# Sequence changes in a nanobody against a Nitrospirota C2H2-type domain-containing protein

The target is a C2H2-type domain-containing protein from Nitrospirota, and the binder is a nanobody of 115 residues.

Target sequence: MTQIIRSGAFLQQCWSVHPLCVQIKRMAGDRTLVLICTSCKSAHHLALGMVTPQESAAQAPTGSAAGGAADRGAALLTDCVARHQAALTLRDMDVFQDLVRFRCAECRRHYEVTVSSFETHQR

Starting nanobody: EVQLVESGGGLVQAGESLRLSCAASGSTSSILITGWYRQPPGKQREGVAAITNVGIIFYAESVKGRFAISKANAKNTVYLQMNSLRPEDTAVYYCKVNTDEYAYWGQGTQVTVSS

Computed backbone of the complex, before any changes:
């Protein structure tokens, strides 16, 4: 029976212990990013909040206002997941702000993503 | 069903040290991560340091090198050693635990750093 865990702590621990085993799998439904860990055999579903591309116009540090940029950022990330999945890697997590940061080696773009909810499916 | 009691706060001068304690009781075996958060006067609560049940440690950039989190498993207690304190470290400090289903917060302890 698959256990469902709704705390982000499990992804944080998983990525801290086996960072190379955490892979972006797909975008599911409307604005849910799925990551897998091949070591823990877990699937992490991240409901996306604000998506801020780091290589667009100069950006203030974390906490900047999102406005219309958030919609464009989510669309860019969705396109990267669809077209450059293998080039997209998890680079960093901010355990305190529920932020995750990805880099796409094809686009040479970084994404800072707030996660509005976590759902981990553990086998 | 986890209860948290913070202690160790107080008034100190800049450059001094304090050690905060967070004692957990109840269903402590379900805890995945324990963290310290702080709320400076008139500001939003922010993360400070966290430690997982397997000993992985995280720090906010503003405290890295000055603060050290540690855990005494036999006592179900997590400590925050705060060195080289600055006036901007003044805040109510809260302990938080995350289990697989819930987050639990302590009541907070005041730390005041005078210049």
């Amino acid at each position: 029976m698959t256990q469902i865990i709704r705390s982000g702590a499990f992804l944080q621990q998983c990525w801290s212990v086996h960072p190379l085993c955490v892979q972006i799998k797909r975008m599911a439904g409307d604005r849910t990013l799925v990551l897998i860990c091949t070591s823990c055999k877990s699937a992490h579903h991240l409901a996306l909040g604000m998506v801020t591309p780091q290589e667009s116009a100069a950006q203030a540090p974390t906490g900047s206002a999102a406005g219309g940029a958030a919609d464009r950022g989510a669309a860019l990330l969705t396109d990267c997941v669809a077209r450059h999945q293998a080039a997209l890697t998890l680079r960093d997590m901010d355990v305190f702000q529920d932020l995750v940061r990805f880099r796409c080696a094809e686009c040479r773009r970084h994404y800072e993503v707030t996660v509005s909810s976590f759902e981990t499916h553990q086998r | 069903e986890v209860q948290l009691v913070e202690s160790g706060g107080g008034l100190v001068q800049a450059g001094e040290s304090l050690r905060l304690s967070c004692a957990a009781s109840g269903s402590t075996s379900s805890i995945l991560i324990t963290g310290w958060y702080r709320q400076p006067p008139g500001k939003q609560r922010e993360g400070v340091a966290a430690i997982t049940n397997v000993g992985i440690i995280f720090y906010a950039e503003s405290v890295k090198g000055r603060f050290a989190i540690s855990k005494a498993n036999a006592k179900n207690t997590v400590y925050l050693q705060m060195n080289s304190l600055r006036p901007e470290d003044t805040a109510v400090y809260y302990c938080k635990v995350n289990t697989d289903e819930y987050a639990y917060w302590g009541q907070g302890t005041q730390v005041t750093v005078s210049s």

Residues are numbered sequentially along each chain. Structures and outcomes alike are computed, not measured: the effect of each sequence change is inferred from how a structure prediction model rates the interface.

## I33F + I56V + D100A

The first mutant changes one residue in each binding loop: Ile33 in CDR1 to Phe, Ile56 in CDR2 to Val, and Asp100 in CDR3 to Ala. The starting design is the current lead, and the model does not settle on a way for it to sit on the target, so the contacts of the old residues are unknown. Under I33F + I56V + D100A, predicted affinity for the target holds steady. The mutant has no reliable placement either, so the contacts cannot say why removing the Asp100 charge, or reshaping the two greasy residues, makes so little difference. The starting design remains the lead.

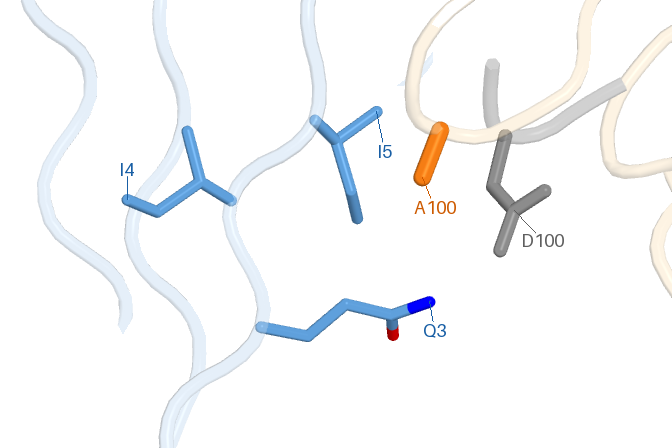
Close-up of D100A near target residues Gln3, Ile4 and Ile5, with the old side chain in gray, the new one in orange and the target's residues in blue. Throughout, dashed lines are the polar contacts of just the one model drawn; the text goes by what most predictions agree on, which may be fewer bonds.

## I33L + T52S + E101D

This mutant makes three conservative swaps: Ile33 to Leu in CDR1, Thr52 to Ser in CDR2, and Glu101 to Asp in CDR3. Each keeps the general character of the old residue, whether greasy, hydroxyl-bearing or acidic. What the old residues touch is still undefined. Predicted binding to the target, given I33L + T52S + E101D, stays level. No dependable contacts appear in the mutant. Such close chemical matches may simply change too little to matter, and the lead is unchanged.

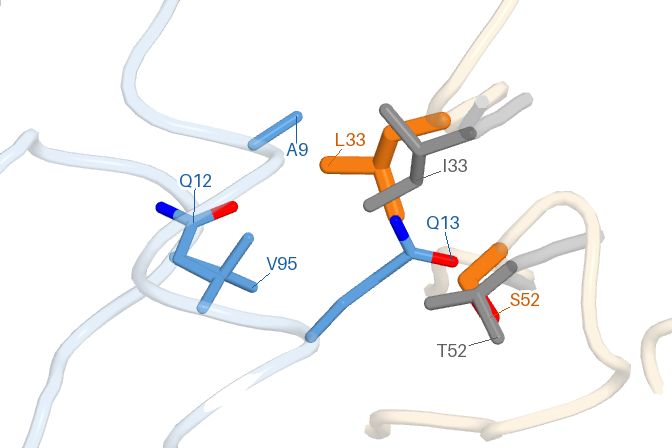
Close-up of I33L and T52S, with target residues Ala9, Gln12, Gln13 and Val95.

## L32N + I56L

Here Leu32 in CDR1 becomes Asn, exchanging a greasy side chain for a polar one, while Ile56 in CDR2 becomes Leu, a change of shape only. Neither old residue has a contact that can be trusted. Compared with the current lead, L32N + I56L is predicted to reduce affinity for the target. The mutant's position on the target is also uncertain. Loss of a greasy side chain at 32 is one possible reason, but the two swaps are not separated. The lead stays as it was.

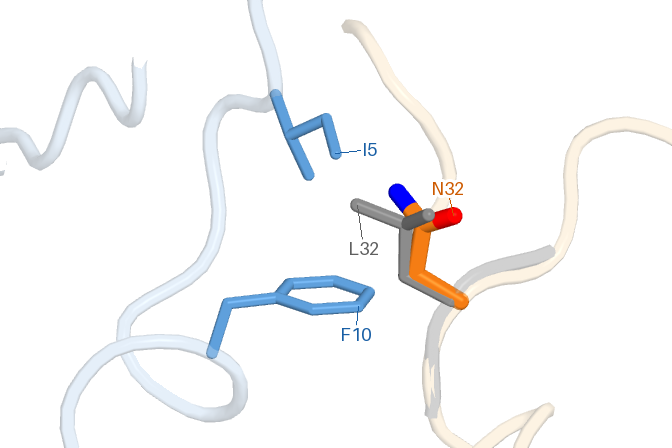
Close-up of L32N, with the old binder laid onto the new pose and target residues Ile5 and Phe10 drawn.

## I56L + N98M + D100M

I56L returns, now with two CDR3 swaps that place methionine at positions 98 and 100. Asn98 loses its polar amide and Asp100 its negative charge. The old residues still have no defined partners. Of the two, the better predicted binder of the target is the current lead, not the I56L + N98M + D100M mutant. With no trustworthy pose for either, the contacts leave the result unexplained, and blame cannot be assigned to any one of the three swaps. The starting design is kept.

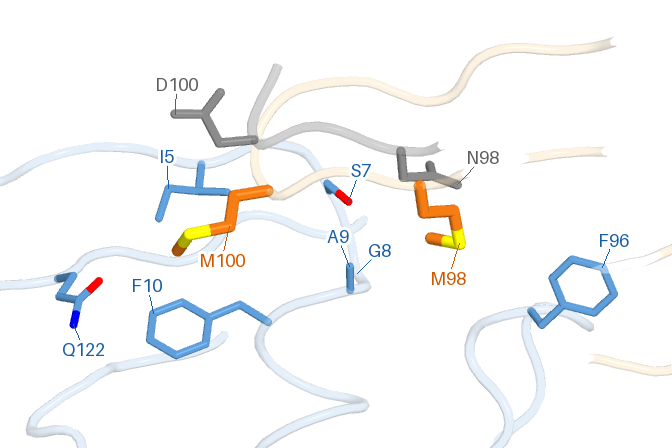
Close-up of D100M and N98M, with target residues including Ile5, Ser7, Ala9, Phe10 and Phe96.

## N53S + D100S + Y102R

Asn53 in CDR2 and Asp100 in CDR3 both become Ser, and Tyr102, also in CDR3, becomes Arg. Together the CDR3 swaps remove a negative charge and add a positive one. The lead offers no reliable contacts at these positions. Relative to it, N53S + D100S + Y102R is not predicted to alter the association with the target. The mutant's placement is no clearer, so why such a shift in charge has no visible effect stays open. The lead does not change.

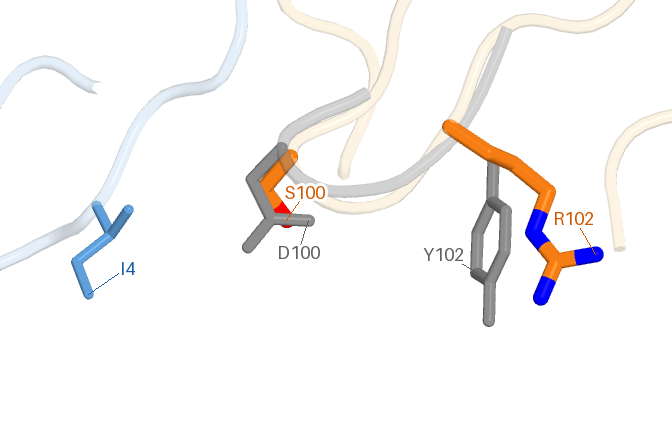
Close-up of D100S and Y102R, with the old binder laid onto the new pose and target residue Ile4 drawn.

## L32M + I56R

Leu32 in CDR1 becomes Met, which is still greasy but more flexible, and Ile56 in CDR2 becomes Arg, which is long and positively charged. The contacts of both old residues remain unknown. The predicted verdict on L32M + I56R is reduced binding. No firm pose emerges. Replacing a greasy residue with a charged one at 56 is the more drastic change and may be the costly one, though this mutant cannot show it. The starting design is still the lead.

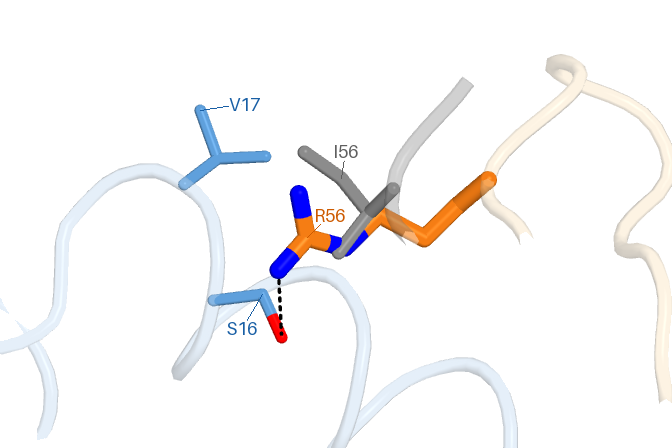
Close-up of I56R, with target residues Ser16 and Val17.

## T52S + N98K + D100M

This mutant combines T52S in CDR2 with two CDR3 swaps, Asn98 to Lys and Asp100 to Met. In the lead, none of the three old residues has a defined contact. Under T52S + N98K + D100M, predicted affinity for the target goes up, and the mutant becomes the current lead.

It also has a clear modelled pose. Lys98 forms a salt bridge with the target's Asp98, hydrogen-bonds to Gln12 and to the backbone of Val95, and lies against Ala9. Met100 rests on Gln3 and Ile5, while its backbone pairs with the backbones of Arg6 and Ser7. Ser52 hydrogen-bonds to Gln13. The opposite charges of Lys98 and Asp98 probably help, but the three swaps arrive together and share the credit.

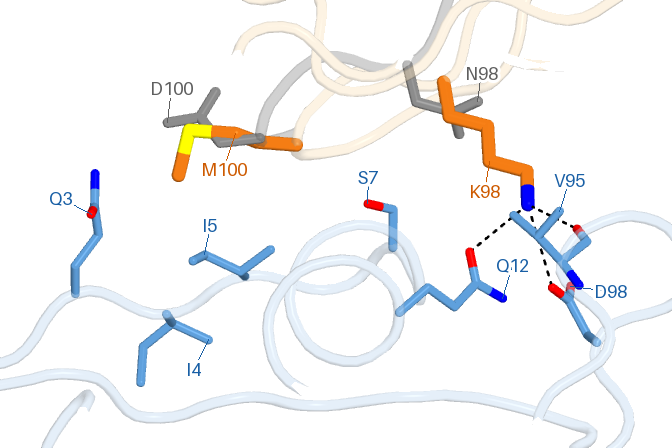
Close-up of D100M and N98K, with target residues including Gln3, Ile5, Ser7, Gln12, Val95 and Asp98.

## F58W

A single swap follows: Phe58 in CDR2 becomes Trp. In the lead, Phe58 lies against the target's Val95 and Phe96. Predicted binding to the target, given F58W, rises, and the mutant becomes the current lead. Trp58 keeps both of those contacts and adds a hydrogen bond to Ser16. The likely reason is that tryptophan offers a larger aromatic surface along with an N–H group that phenylalanine lacks. Because nothing else changes, the gain belongs to this swap.

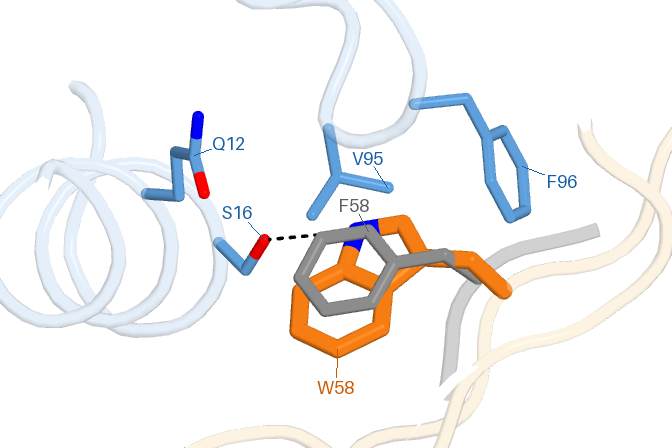
Close-up of F58W, with target residues Gln12, Ser16, Val95 and Phe96.

## I56V + Y102R

Ile56 in CDR2 is trimmed to Val, and Tyr102 in CDR3 becomes Arg. In the lead, Ile56 sits against Ser16 and Val17 of the target, while Tyr102 has no lasting contact. Compared with the current lead, I56V + Y102R is predicted to enhance affinity for the target, and it takes over as lead. Yet the direct contacts hardly grow: Val56 keeps only Ser16, and Arg102 makes slight contact with Ser7. Elsewhere, the unchanged Ile33 now rests on Val95. These shifts do not clearly account for the gain, and neither swap can claim it alone.

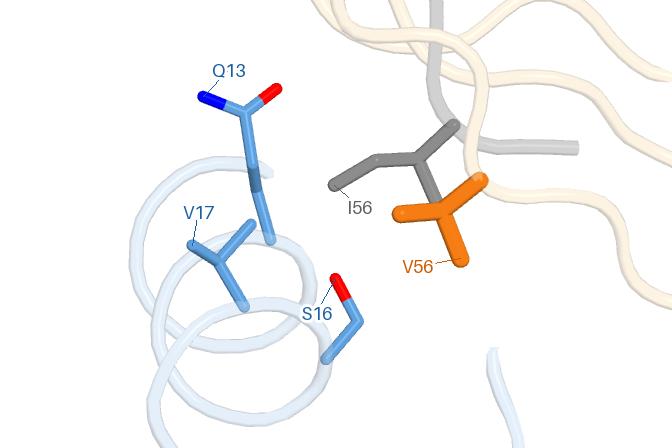
Close-up of I56V, with target residues Gln13, Ser16 and Val17.

## I33D + A50G + S52H

Ile33 in CDR1 becomes Asp, and in CDR2 Ala50 becomes Gly and Ser52 becomes His. In the lead, Ile33 lies against Ala9 and Val95, Ala50 rests on Phe96, and Ser52 makes only light contact with Gln13. Of the two, the better predicted binder of the target is the current lead, by a wide margin over the I33D + A50G + S52H mutant. The clear pose is lost. A negative charge at 33 probably suits the greasy surface of Ala9 and Val95 poorly, though the CDR2 swaps may contribute. The lead is retained.

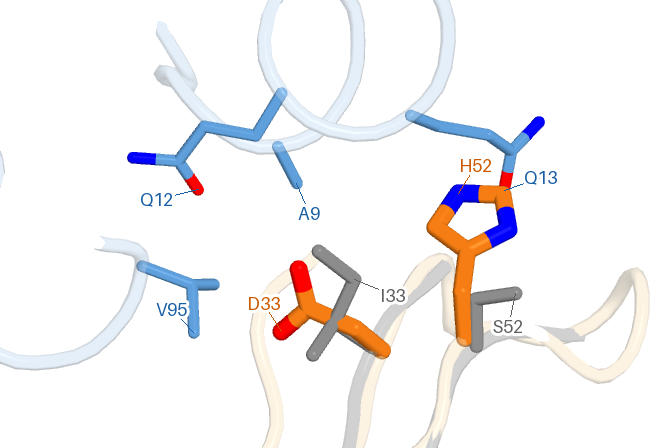
Close-up of I33D and S52H, with the variant laid onto the earlier design's pose and target residues Ala9, Gln12, Gln13 and Val95 drawn.

## T99S + E101W

Both swaps fall in CDR3: Thr99 to Ser and Glu101 to Trp. In the lead, the backbone of Thr99 hydrogen-bonds to Ser7, and Glu101 lightly grazes Ile4, Arg6 and Ser7. Relative to the current lead, T99S + E101W is not predicted to alter the association with the target. Ser99 keeps the same backbone bond, and Trp101 grazes the same three residues. A bond made by the backbone should depend little on a swap as small as Thr to Ser, which fits the result. The lead stays in place.

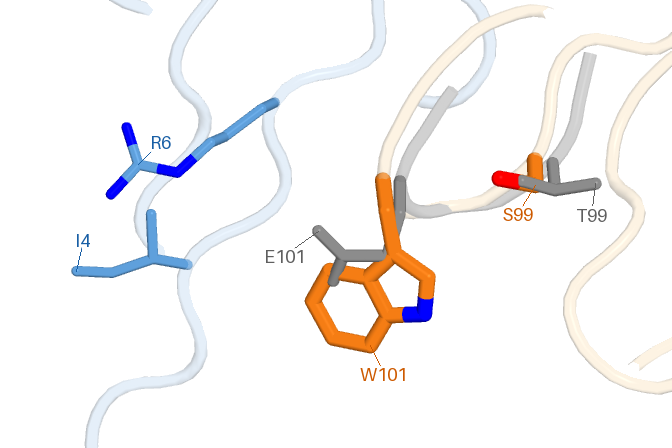
Close-up of E101W and T99S, with target residues Ile4 and Arg6.

## I33L + N53L + I57L

Three positions become leucine: Ile33 in CDR1, and Asn53 and Ile57 in CDR2. In the lead, Ile33 rests on Ala9 and Val95, Asn53 is only in slight contact with Gln13, and Ile57 has no steady contact. The predicted verdict on I33L + N53L + I57L is improved binding, and this mutant becomes the current lead.

The swapped residues keep essentially the contacts they had. The changes lie nearby: Ser52 now sits firmly against Gln13, and the backbone of Val54 hydrogen-bonds to it. In exchange, Met100 gives up its contact with Ile5 and its backbone bond with Ser7. A closer fit of CDR2 around Gln13 may explain the gain, but no single leucine can be credited.

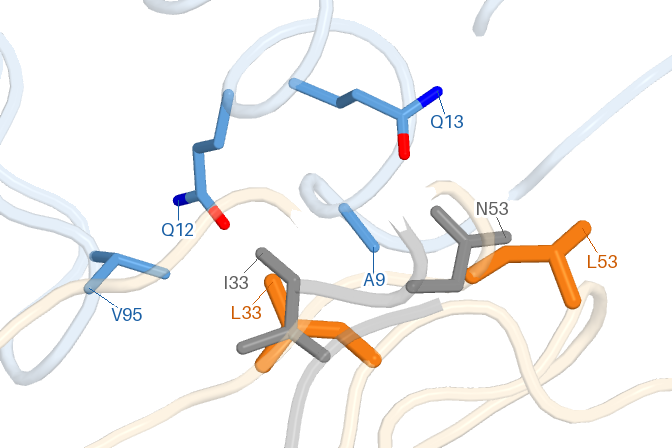
Close-up of I33L and N53L, with target residues Ala9, Gln12, Gln13 and Val95.

## V54T + V56Y + T99R

In CDR2, Val54 becomes Thr and Val56 becomes Tyr; in CDR3, Thr99 becomes Arg. In the lead, Val54 lies against Gln13 and bonds to it through its backbone, Val56 lightly touches Gln13, Ser16 and Val17, and the backbone of Thr99 bonds to Ser7. Under V54T + V56Y + T99R, predicted affinity for the target goes down sharply. No dependable pose remains. Tyr and Arg are much larger than the residues they replace and may not fit this close to the target, but the swaps are not tested apart. The lead holds.

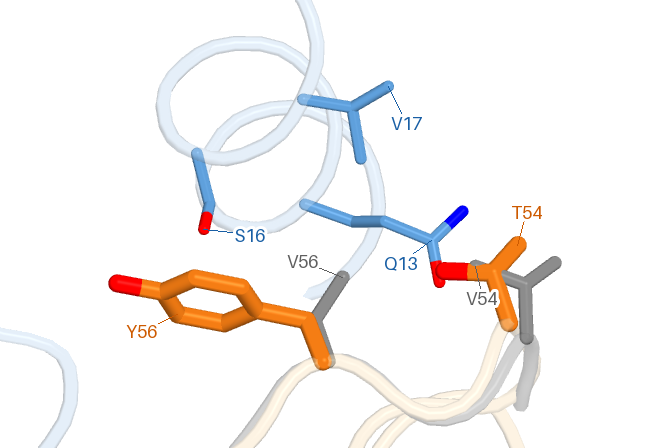
Close-up of V56Y and V54T, with the variant laid onto the earlier design's pose and target residues Gln13, Ser16 and Val17 drawn.

## L32I + V56M + E101Y

This mutant changes Leu32 in CDR1 to Ile, Val56 in CDR2 to Met, and Glu101 in CDR3 to Tyr. In the lead, Leu32 rests on Ala9, Val56 has its light contacts with Gln13, Ser16 and Val17, and Glu101 now forms a salt bridge with the target's Arg6. Predicted binding to the target, given L32I + V56M + E101Y, drops by a large amount, and the defined pose disappears. Tyrosine lacks the negative charge needed to pair with Arg6, a plausible part of the loss. The lead is unchanged.

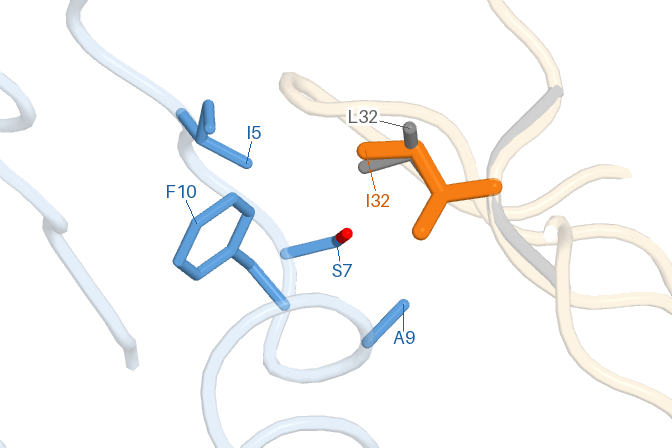
Close-up of L32I, with the variant laid onto the earlier design's pose and target residues Ile5, Ser7, Ala9 and Phe10 drawn.

## L32I + Y59H

L32I appears again, this time with Tyr59 in CDR2 changed to His. In the lead, Leu32 lies against Ala9, and Tyr59 only skims Phe96. Compared with the current lead, L32I + Y59H is predicted to reduce affinity for the target greatly. Again the model finds no settled pose. Isoleucine is as greasy as leucine, so if this swap is to blame, side-chain shape is the likelier issue; Y59H could equally be responsible. The lead carries on.

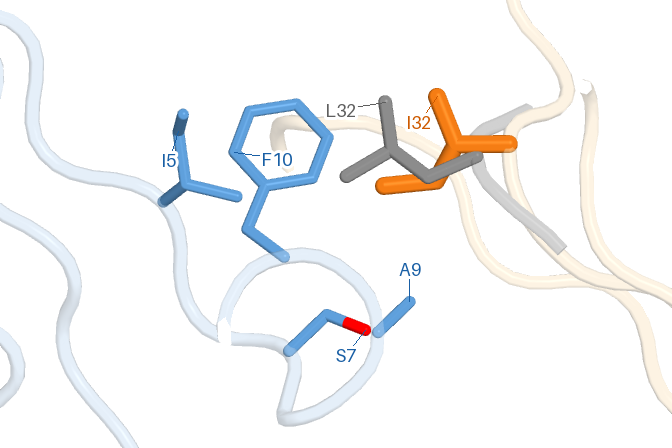
Close-up of L32I, with target residues Ile5, Ser7, Ala9 and Phe10.

## L33G + L53V + E101V

Leu33 in CDR1 becomes Gly, Leu53 in CDR2 becomes Val, and Glu101 in CDR3 becomes Val. In the lead, Leu33 rests on Ala9 and Val95, Leu53 lightly meets Gln13, and Glu101 holds its salt bridge with Arg6. Of the two, the better predicted binder of the target is the current lead, and the L33G + L53V + E101V mutant falls far behind. Its pose is no longer defined. Glycine has no side chain to cover Ala9 and Val95, and valine cannot pair with Arg6; either loss could matter. The lead is not replaced.

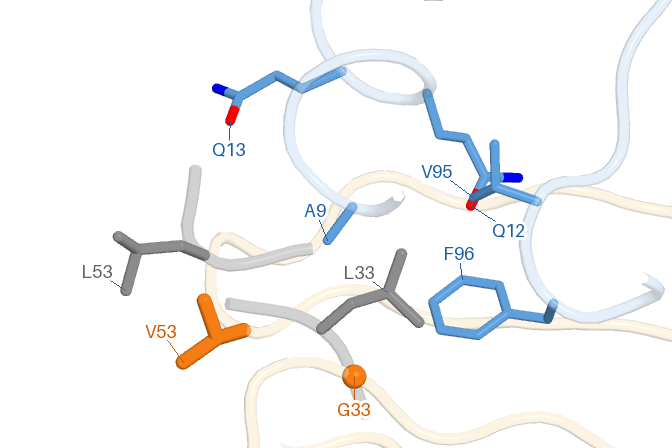
Close-up of L33G and L53V, with target residues Ala9, Gln12, Gln13, Val95 and Phe96.

## The final design

The best design overall is the I33L + N53L + I57L mutant, which also carries T52S, N98K, D100M, F58W, I56V and Y102R. It is predicted to bind far better than the starting nanobody, through a confidently modelled interface.

Final nanobody: EVQLVESGGGLVQAGESLRLSCAASGSTSSILLTGWYRQPPGKQREGVAAISLVGVLWYAESVKGRFAISKANAKNTVYLQMNSLRPEDTAVYYCKVKTMERAYWGQGTQVTVSS

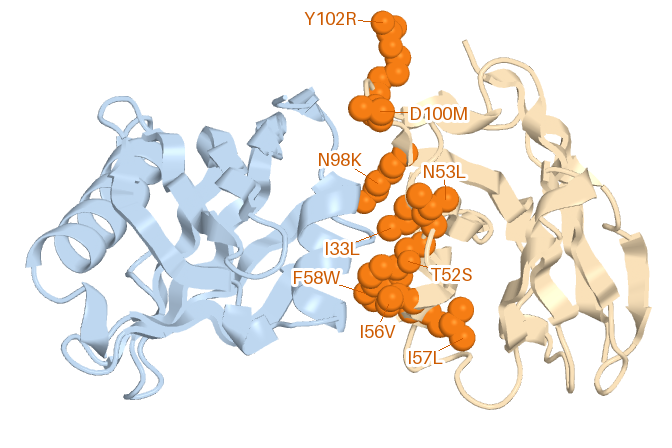
The whole final complex, with the target in pale blue, the binder in pale orange and the side chains that differ from the start shown as orange spheres.

## What this target wants from a binder

The predictions favor a greasy center flanked by a few well-placed polar and charged contacts. At position 33, Leu or Ile suits Ala9 and Val95; the mutants with Asp or Gly there fare far worse, always alongside other swaps. At 32, Leu is the safest choice, since every mutant with Asn, Met or Ile is weaker, though none tests the position alone.

Position 58 has the clearest lesson: a large aromatic residue suits Val95 and Phe96, and Trp is favored over Phe. Its hydrogen bond to Ser16 is absent from the final model, so the aromatic contact is the steadier feature. Ala50 and the framework residue Tyr37 also meet Phe96, with Tyr37 hydrogen-bonding to its backbone.

Gln13 is served by the small, polar Ser52 and by Val54, partly through the latter's backbone. At 56, a compact Val is favored; the mutants with Leu, Arg, Tyr or Met all lose ground, again in combinations.

In CDR3, a positive charge at 98 suits the target's Asp98, and Met100 adds contact with Gln3 and a backbone pairing with Arg6. Met at both 98 and 100, combined with I56L, did not help. Thr99 works through its backbone and tolerates Ser, while Arg appears only in a much weaker mutant. Glu101 pairs with Arg6 in the final model, so an acid is the sensible choice, although Trp was tolerated before that salt bridge formed.

The changes to avoid are charge or an absent side chain at 33, bulk at 56, and several simultaneous swaps among residues already in contact.